Interviewer: How does an antibody grip a patch of beta sheet where greasy side chains lie among charged ones? That is the problem posed by this DUF3168 domain-containing protein from Rhodobacterales.

The target: MEEQLRALLLNDGGISSHVANRVNFGTHPQGQPFPAVVLTTISDSEGYTLQGPNGVSEARVQVDCYADSYGAAKLLSRAVRSLLSGYQNGAFQGVFLAGSRDSREGGSNDAERPYRTSMDFMVQFTNT

The starting antibody Fv: VH: EVQLVESGGGLIQPGGSLRLSCAASGLTLSDYAMSWVRQAPGKGLEWVSVIGLDDYQLYADSVKGRFTISRDNSKNTLYLQMNSLRAEDTAVYYCARGAFSPNSWGQGTLVTVSS VL: DIQMTQSPSSLSASVGDRVTITCQASQDINRQLNWYQQKPGKAPKLLIYDATRLQTGVPSRFSGSGSGTDFTFTISSLQPEDIATYYCQQGVSTPFTFGQGTRLEIK

In silico complex, binder last:
């Protein structure tokens, strides 16, 4: 699921025009610029697939859109939302947007305090 | 400040239909996922349904095909259309804000399904 | 479905006691575990979300810990108003299942 979700975002021109290849799971690499997307899988259990009646797994994925301004973070988040919300193709059986929130990263200097728009998705995914 | 007020519960025969309403104030429904959770008398809590920000719906297997969650953002109101009601649907139905950790709950409306 | 199992199913304790309730998930749910309090005749109230985070306005005597499959809810000093049924709930995958509940009484 993770590799295919990252590829989906990177292959979207609206997203890649903002972030180039800066889409990463877990953390934004030190020294790389913004804008960037960080993906966090809240559940890593594939047991949902083994217990699901039809081979569909579900995962909660937080998508963080970082930028140097509030407006740039919102624009990036809208591009991600436009691609992902309701997405259904191939192994992706459905992508459900559950919430969105804005914040600012709490670093000790301005270069480490980007604006962030976070979106919570439920991703339904087949392993077959 | 956030208030959710459920209505539309009552006594209904098996096979009947009811529509529950959840009127919201102090929040804009289009900004949040919204949930229905039910509790049979003397029993625990059971998740029923959730509607996402872009109106995608998910359902518990026990209600799938019979219940429909929806909302009217112009009226700031969430709905649960319940069809083909069964005795086991008897419960207090709560609406709540959020999908993963519902946090602002209404006081509930009782649905009783019996002959 | 992810099964949520609470222990104990009921508990009696005295005012001032430390009370501990556990919740076990049938699968790894990371920290996506919530705790609710429900007083008789009232709607549930979220106390703790994401396993350890206290909801705004909730007294500090309530706390949560754990990750993965094993979670603990603690009341550090039980008060008379804490008589309620407590539920855990996983927020990872549909159906968003609740534990069967723990009834807490003052003895």
């Amino acid at each position: 699921m993770e590799e295919q979700l990252r590829a989906l975002l990177l292959n979207d021109g609206g997203i890649s025009s903002h972030v180039a290849n800066r889409v990463n799971f877990g953390t934004h690499p030190q020294g790389q610029p913004f804008p960037a997307v960080v993906l966090t899988t809240i559940s890593d259990s594939e047991g949902y697939t083994l217990q699901g009646p039809n081979g569909v797994s579900e995962a909660r994925v937080q998508v963080d859109c970082y930028a140097d301004s509030y407006g740039a973070a919102k624009l990036l988040s809208r591009a991600v939302r436009s691609l992902l919300s309701g997405y259904q193709n191939g192994a992706f059986q459905g992508v459900f947007l559950a919430g969105s929130r804005d914040s600012r990263e709490g670093g000790s200097n301005d270069a480490e305090r980007p604006y962030r728009t976070s979106m919570d998705f439920m991703v339904q995914f087949t392993n077959t | 400040e956030v208030q959710l007020v459920e209505s539309g519960g009552g006594l209904i025969q098996p096979g009947g239909s009811l529509r529950l309403s959840c009127a919201a104030s102090g929040l804009t429904l289009s900004d949040y996922a919204m949930s229905w959770v039910r509790q049979a008398p003397g029993k625990g809590l059971e998740w029923v349904s959730v509607i996402g920000l872009d109106d995608y719906q998910l359902y518990a297997d026990s209600v799938k095909g019979r219940f429909t969650i929806s909302r009217d953002n112009s009226k700031n109101t969430l709905y649960l259309q319940m069809n083909s009601l069964r005795a086991e649907d008897t419960a207090v139905y709560y609406c709540a804000r959020g999908a993963f950790s519902p946090n602002s709950w209404g006081q509930g409306t009782l649905v009783t399904v019996s002959s | 479905d992810i099964q949520m199992t609470q222990s104990p199913s009921s508990l009696s304790a005295s005012v001032g006691d430390r009370v501990t309730i556990t919740c076990q998930a049938s699968q790894d749910i990371n920290r996506q575990l919530n705790w609710y309090q429900q007083k008789p005749g009232k709607a549930p109230k979220l106390l703790i979300y994401d396993a350890t985070r206290l909801q705004t306005g909730v007294p500090s005597r309530f706390s949560g810990s754990g990750s993965g499959t094993d979670f603990t809810f603690t009341i550090s000093s039980l008060q008379p108003e804490d008589i309620a049924t407590y539920y855990c709930q996983q927020g990872v995958s549909t159906p968003f299942t609740f534990g069967q509940g723990t009834r807490l009484e003052i003895k």

Designer: It has to cover nonpolar surface while finding partners for the polar groups it buries. All structures and outcomes here are computed estimates, and none has been measured. Numbering is sequential along each chain.

Interviewer: What comes of the first round, heavy-chain Asp54→Glu with light-chain Arg31→Lys?

Designer: A large predicted loss. Asp54 forms a salt bridge with target Arg81 and a hydrogen bond to target Ser85, while Arg31 has no stable contact. Glutamate keeps the charge but may overreach, although the variant cannot be placed reliably enough to tell.

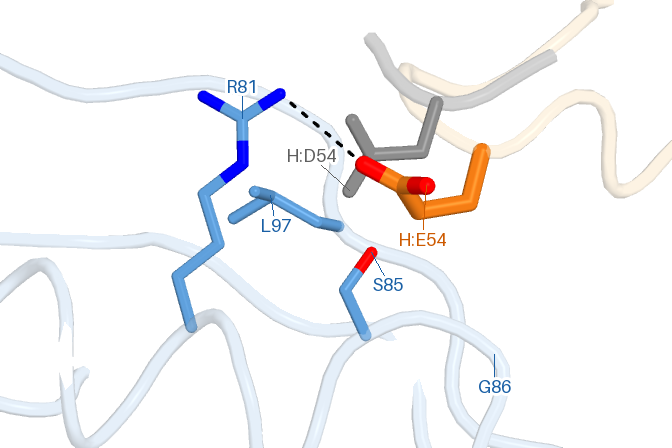
Heavy-chain Asp54→Glu near target Arg81 and Ser85, with the old side chain gray, the new one orange and target residues blue. Throughout, dashed lines are the polar contacts of just the one model drawn; some don't hold up in repeat predictions, and the text doesn't count them.

Interviewer: And heavy-chain Ile51→Leu with light-chain Gly91→Thr?

Designer: The predicted loss is again large, with no dependable binding geometry. Ile51 only grazes target Phe96, whereas the Gly91 backbone hydrogen-bonds to target Arg60. A branched side chain might crowd that bond.

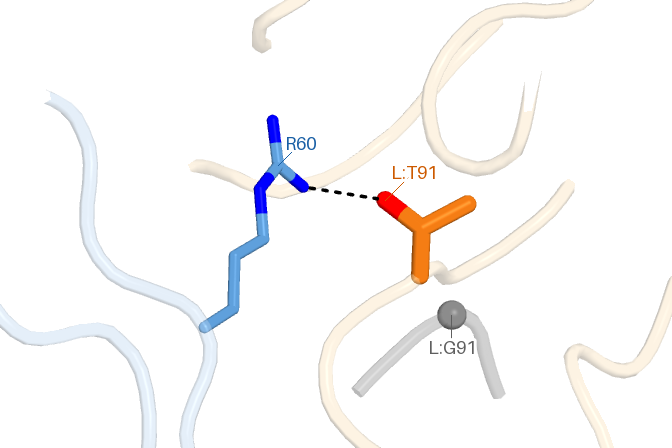
Light-chain Gly91→Thr beside target Arg60.

Interviewer: What about heavy-chain Asp54→Glu and Gln57→Met, plus light-chain Thr52→Ser?

Designer: A predicted loss, so the starting antibody remains the working design. Neither Gln57 nor Thr52 touches the target consistently. The variant's placement is uncertain, but a second setback with glutamate suggests that target Arg81 and Ser85 suit the shorter aspartate.

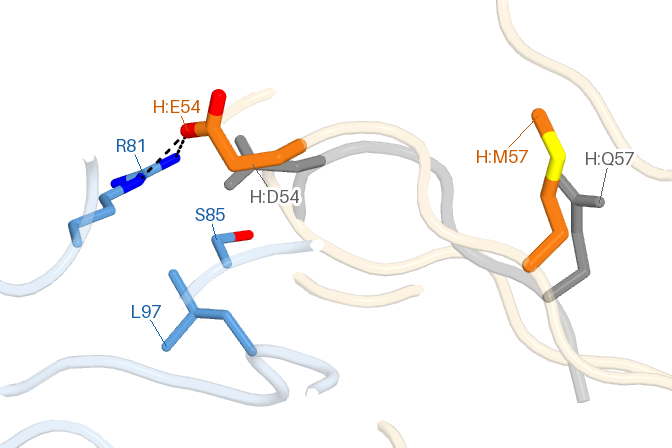
Heavy-chain Asp54→Glu and Gln57→Met with target Arg81, Ser85 and Leu97.

Interviewer: How do heavy-chain Phe100→Trp and light-chain Val92→Ile fare?

Designer: They bring a predicted gain, and both are kept. Tryptophan retains phenylalanine's contacts with target Arg60, Ala98 and Asp120 and adds Met122. Isoleucine stays against target Ser43 while trading target Tyr48 for Leu50. The broader ring plausibly covers the sheet better, though either mutation could contribute.

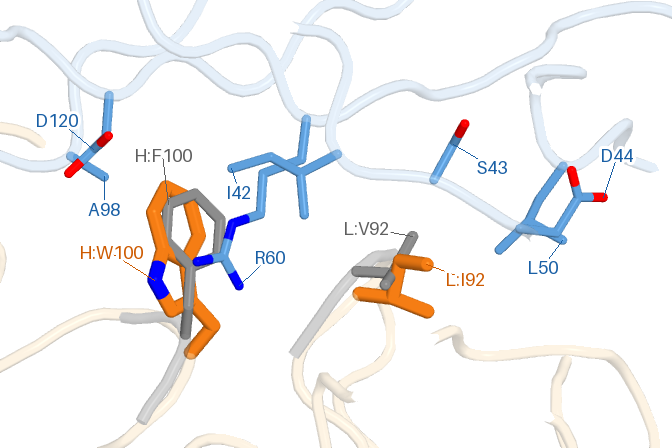
Heavy-chain Phe100→Trp and light-chain Val92→Ile with target Ser43, Leu50, Arg60, Ala98 and Asp120.

Interviewer: Next come heavy-chain Ala99→Ile and Asn103→Asp, with light-chain Ser93→Lys.

Designer: That round is a large predicted loss. In the working design, Ala99 rests on target Phe96, Asn103 has no regular partner, and Ser93 brushes target Glu58 and Met122. Lysine might be too long there despite the nearby acid, but no trustworthy complex emerges to show it.

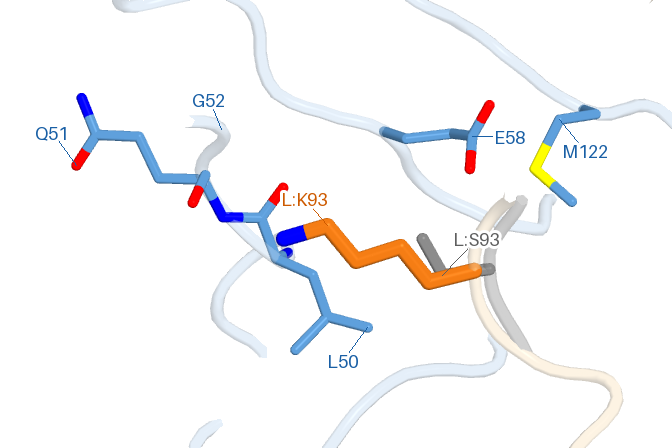
Light-chain Ser93→Lys, overlaid on the earlier design's pose, near target Glu58 and Met122.

Interviewer: What happens with light-chain Gln27→Tyr, Asp28→Tyr and Thr94→Tyr?

Designer: A loss is predicted. Gln27 lies against target Leu50, and Asp28 touches target Asp44 and hydrogen-bonds to Ser45; their replacements hold no lasting contact. Tyr94 keeps the backbone bond to target Glu58 but loses threonine's side-chain bond. Heavy-chain Ala33 picks up target Phe96, yet light-chain Gln32 leaves target Ile42 and light-chain Gly91 loses its bond to target Arg60. The rings apparently fail to repay the lost hydrogen bonds.

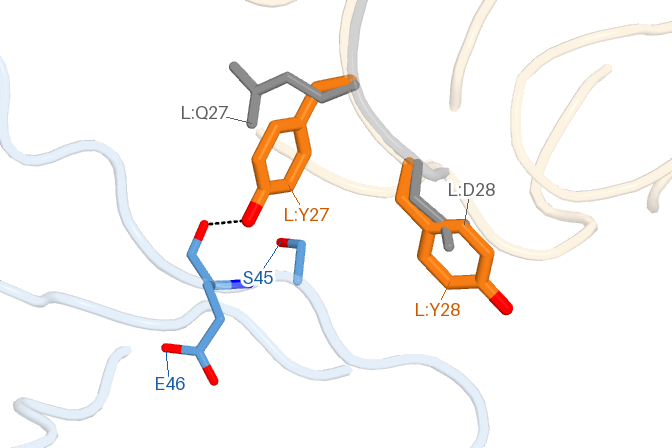
Light-chain Gln27→Tyr and Asp28→Tyr near target Ser45 and Glu46, with the old binder overlaid on the new pose.

Interviewer: And heavy-chain Gly52→Val with light-chain Asn30→Ser and Gln32→Leu?

Designer: A predicted gain carries all three into the working design. Valine settles on target Phe96, which glycine only skims. Ser30 and Leu32 give up hydrogen bonds to the target's Ser43 backbone and Arg60, respectively. Both now lean on target Ser43, and Leu32 retains target Ile42. Packing may outweigh those bonds, but the antibody also shifts: heavy-chain Tyr56 replaces Asp54 in packing against target Ser85, and heavy-chain Val50 and Ala99 leave target Phe96.

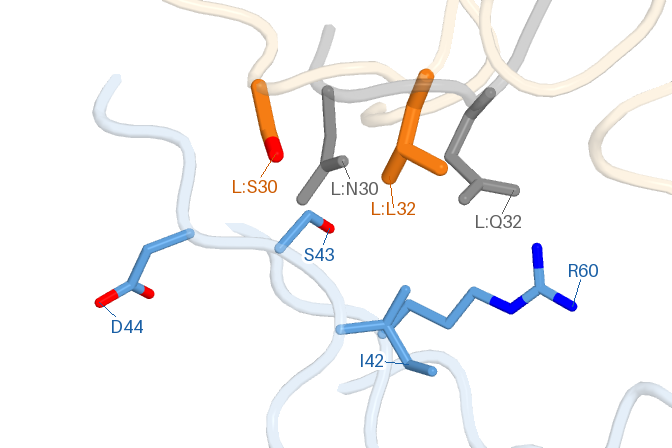
Light-chain Gln32→Leu and Asn30→Ser with target Ile42, Ser43 and Arg60.

Interviewer: What follows from heavy-chain Asp54→Met and light-chain Ile92→Ser?

Designer: A large predicted loss, without a convincing docked structure. Methionine cannot reproduce aspartate's salt bridge to target Arg81, and serine offers target Ser43 less surface than isoleucine does. Either could be responsible.

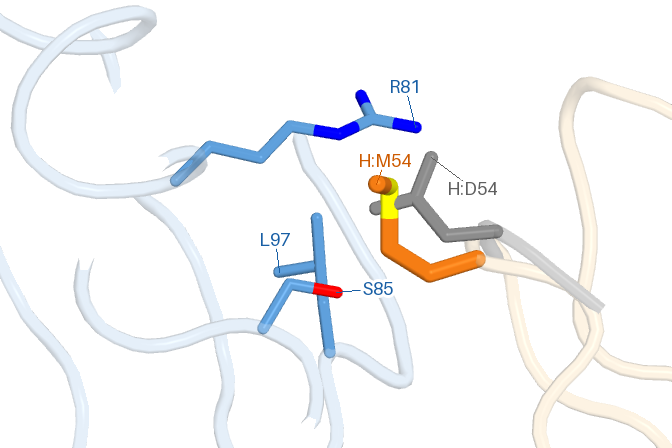
Heavy-chain Asp54→Met, superimposed on the earlier design's pose, near target Arg81 and Ser85.

Interviewer: How about light-chain Ile92→Val, Ser93→Arg and Thr94→Ser?

Designer: Together they produce a large predicted loss. Beforehand, Ile92 meets target Ser43, Ser93 sits against target Glu58, and Thr94 hydrogen-bonds to that glutamate. The new arrangement is unresolved, but arginine's bulk could disturb this loop, as lysine's might.

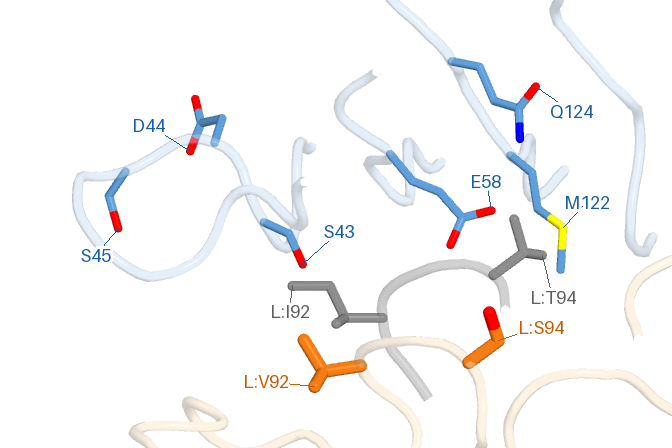
Light-chain Ile92→Val and Thr94→Ser with target Ser43, Glu58 and Met122.

Interviewer: Suppose three positions revert: heavy-chain Trp100→Phe, with light-chain Leu32→Gln and Ile92→Val.

Designer: The result is a predicted loss. Phenylalanine keeps target Arg60, Ala98 and Met122 but drops Asp120 and Phe121. Gln32 hydrogen-bonds to the target's Ile42 backbone, Val92 moves to target Leu50, and both leave target Ser43. This again suggests that broad coverage matters more than that added bond.

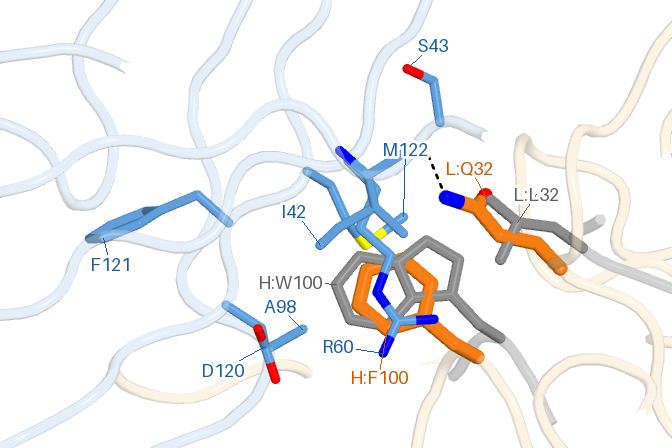
Heavy-chain Trp100→Phe and light-chain Leu32→Gln with target Ile42, Ser43, Arg60, Asp120 and Phe121.

Interviewer: What do heavy-chain Tyr56→Leu and light-chain Ile92→Leu do?

Designer: They give a large predicted loss and no credible placement. Tyr56 spans target Ser85, Gly86 and Phe96, while Ile92 contacts target Ser43. Leucine lacks the former's polar tip and branches differently from the latter, but the contacts don't explain so steep a drop.

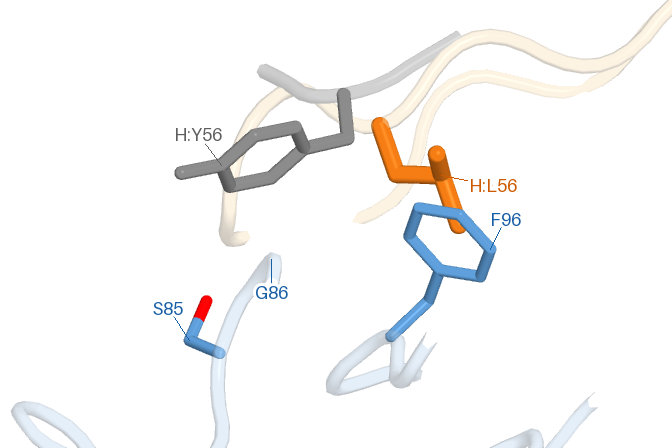
Heavy-chain Tyr56→Leu, overlaid on the earlier design's pose, near target Ser85, Gly86 and Phe96.

Interviewer: And heavy-chain Tyr56→Gln, Ala99→Ile and Asn103→Asp?

Designer: This is a predicted gain, and the working design takes all three. Gln56 leaves target Ser85 and Gly86, keeps Phe96 and hydrogen-bonds to the target's Val95 backbone. Ile99 presses on target Met122, which alanine hardly reaches. Asp103 finds no consistent partner, and light-chain Ser30 slips off target Ser43. Ile99 and Asp103 also appear in the losing round with light-chain Lys93, which casts suspicion on that lysine, although the backgrounds differ.

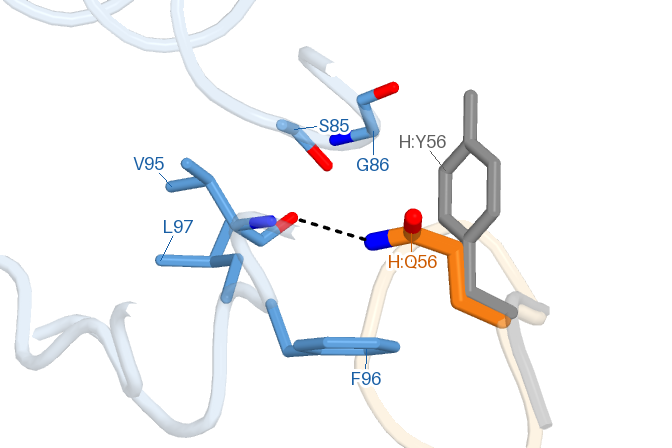
Heavy-chain Tyr56→Gln with target Ser85, Gly86, Val95 and Phe96.

Interviewer: What of heavy-chain Val52→Leu and Trp100→Glu, with light-chain Thr94→Lys?

Designer: The prediction is a large loss, with the complex poorly defined. Val52 fits against target Phe96 and Leu97, where leucine may be too big. Glutamate removes the broad ring and would put an acid near target Asp120. Lysine could complement target Glu58, but sacrifices the hydroxyl already bonded to it.

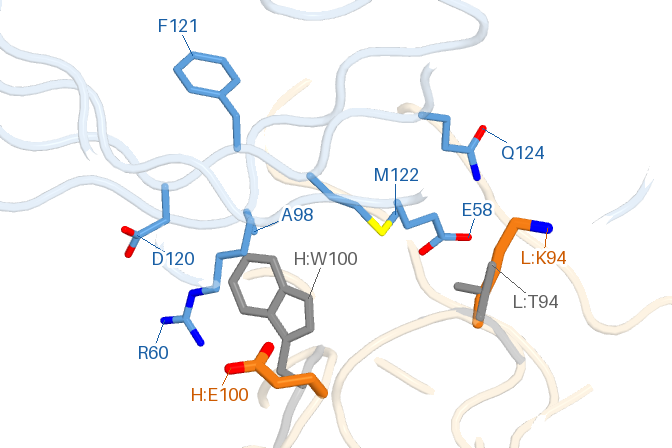
Heavy-chain Trp100→Glu and light-chain Thr94→Lys, placed on the earlier design's pose, near target Glu58, Arg60, Asp120 and Met122.

Interviewer: And light-chain Leu32→Gln, Ile92→Asp and Thr94→Glu?

Designer: Another large predicted loss. Leu32 and Ile92 both cover target Ser43, and polar replacements may be costly to bury, while Glu94 could repel target Glu58. With no reliable structure, these remain inferences.

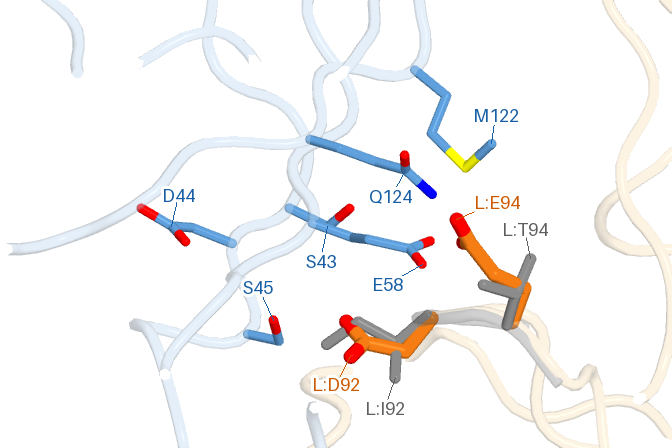
Light-chain Thr94→Glu and Ile92→Asp, overlaid on the earlier design's pose, near target Ser43, Asp44, Ser45 and Glu58.

Interviewer: Which design comes out best overall?

Designer: The one carrying heavy-chain Val52, Gln56, Ile99, Trp100 and Asp103 with light-chain Ser30, Leu32 and Ile92. It shows a large predicted gain over the start, with moderate confidence in its modelled interface.

Its sequence: VH: EVQLVESGGGLIQPGGSLRLSCAASGLTLSDYAMSWVRQAPGKGLEWVSVIVLDDQQLYADSVKGRFTISRDNSKNTLYLQMNSLRAEDTAVYYCARGIWSPDSWGQGTLVTVSS VL: DIQMTQSPSSLSASVGDRVTITCQASQDISRLLNWYQQKPGKAPKLLIYDATRLQTGVPSRFSGSGSGTDFTFTISSLQPEDIATYYCQQGISTPFTFGQGTRLEIK

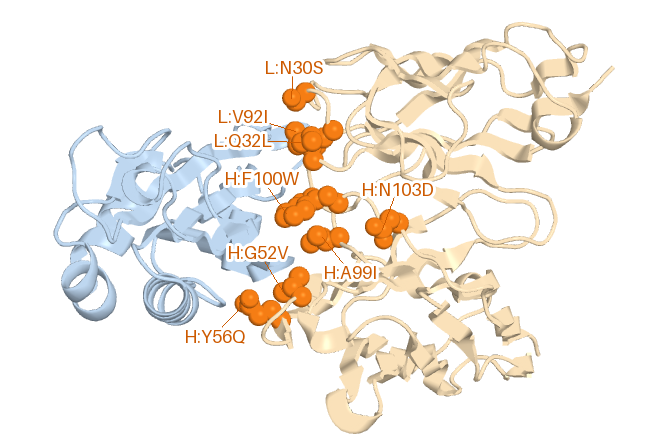
The whole final complex, with the target pale blue, the binder pale orange and side chains that differ from the start as orange spheres.

Interviewer: So what does this target want from a binder?

Designer: The predictions favor close packing between well-fitted polar anchors, though no mutation appears alone. On the heavy chain, that means a broad aromatic at 100 over target Arg60, Ala98 and Asp120 through Met122, with branched nonpolar residues at 52 and 99 against target Phe96 and Met122. Heavy-chain Asp54 supplies a short acid for target Arg81, while heavy-chain Leu53, through its backbone, and Gln56 hydrogen-bond to the target backbone at Leu97 and Val95.

On the light chain, they favor aliphatic side chains at 32 and 92 around target Ser43, small residues at 91 and 93, and threonine at 94 for target Glu58. They argue against lengthening or neutralizing heavy-chain Asp54, putting long basic side chains at light-chain 93 or 94, and facing the target's acids with more acids.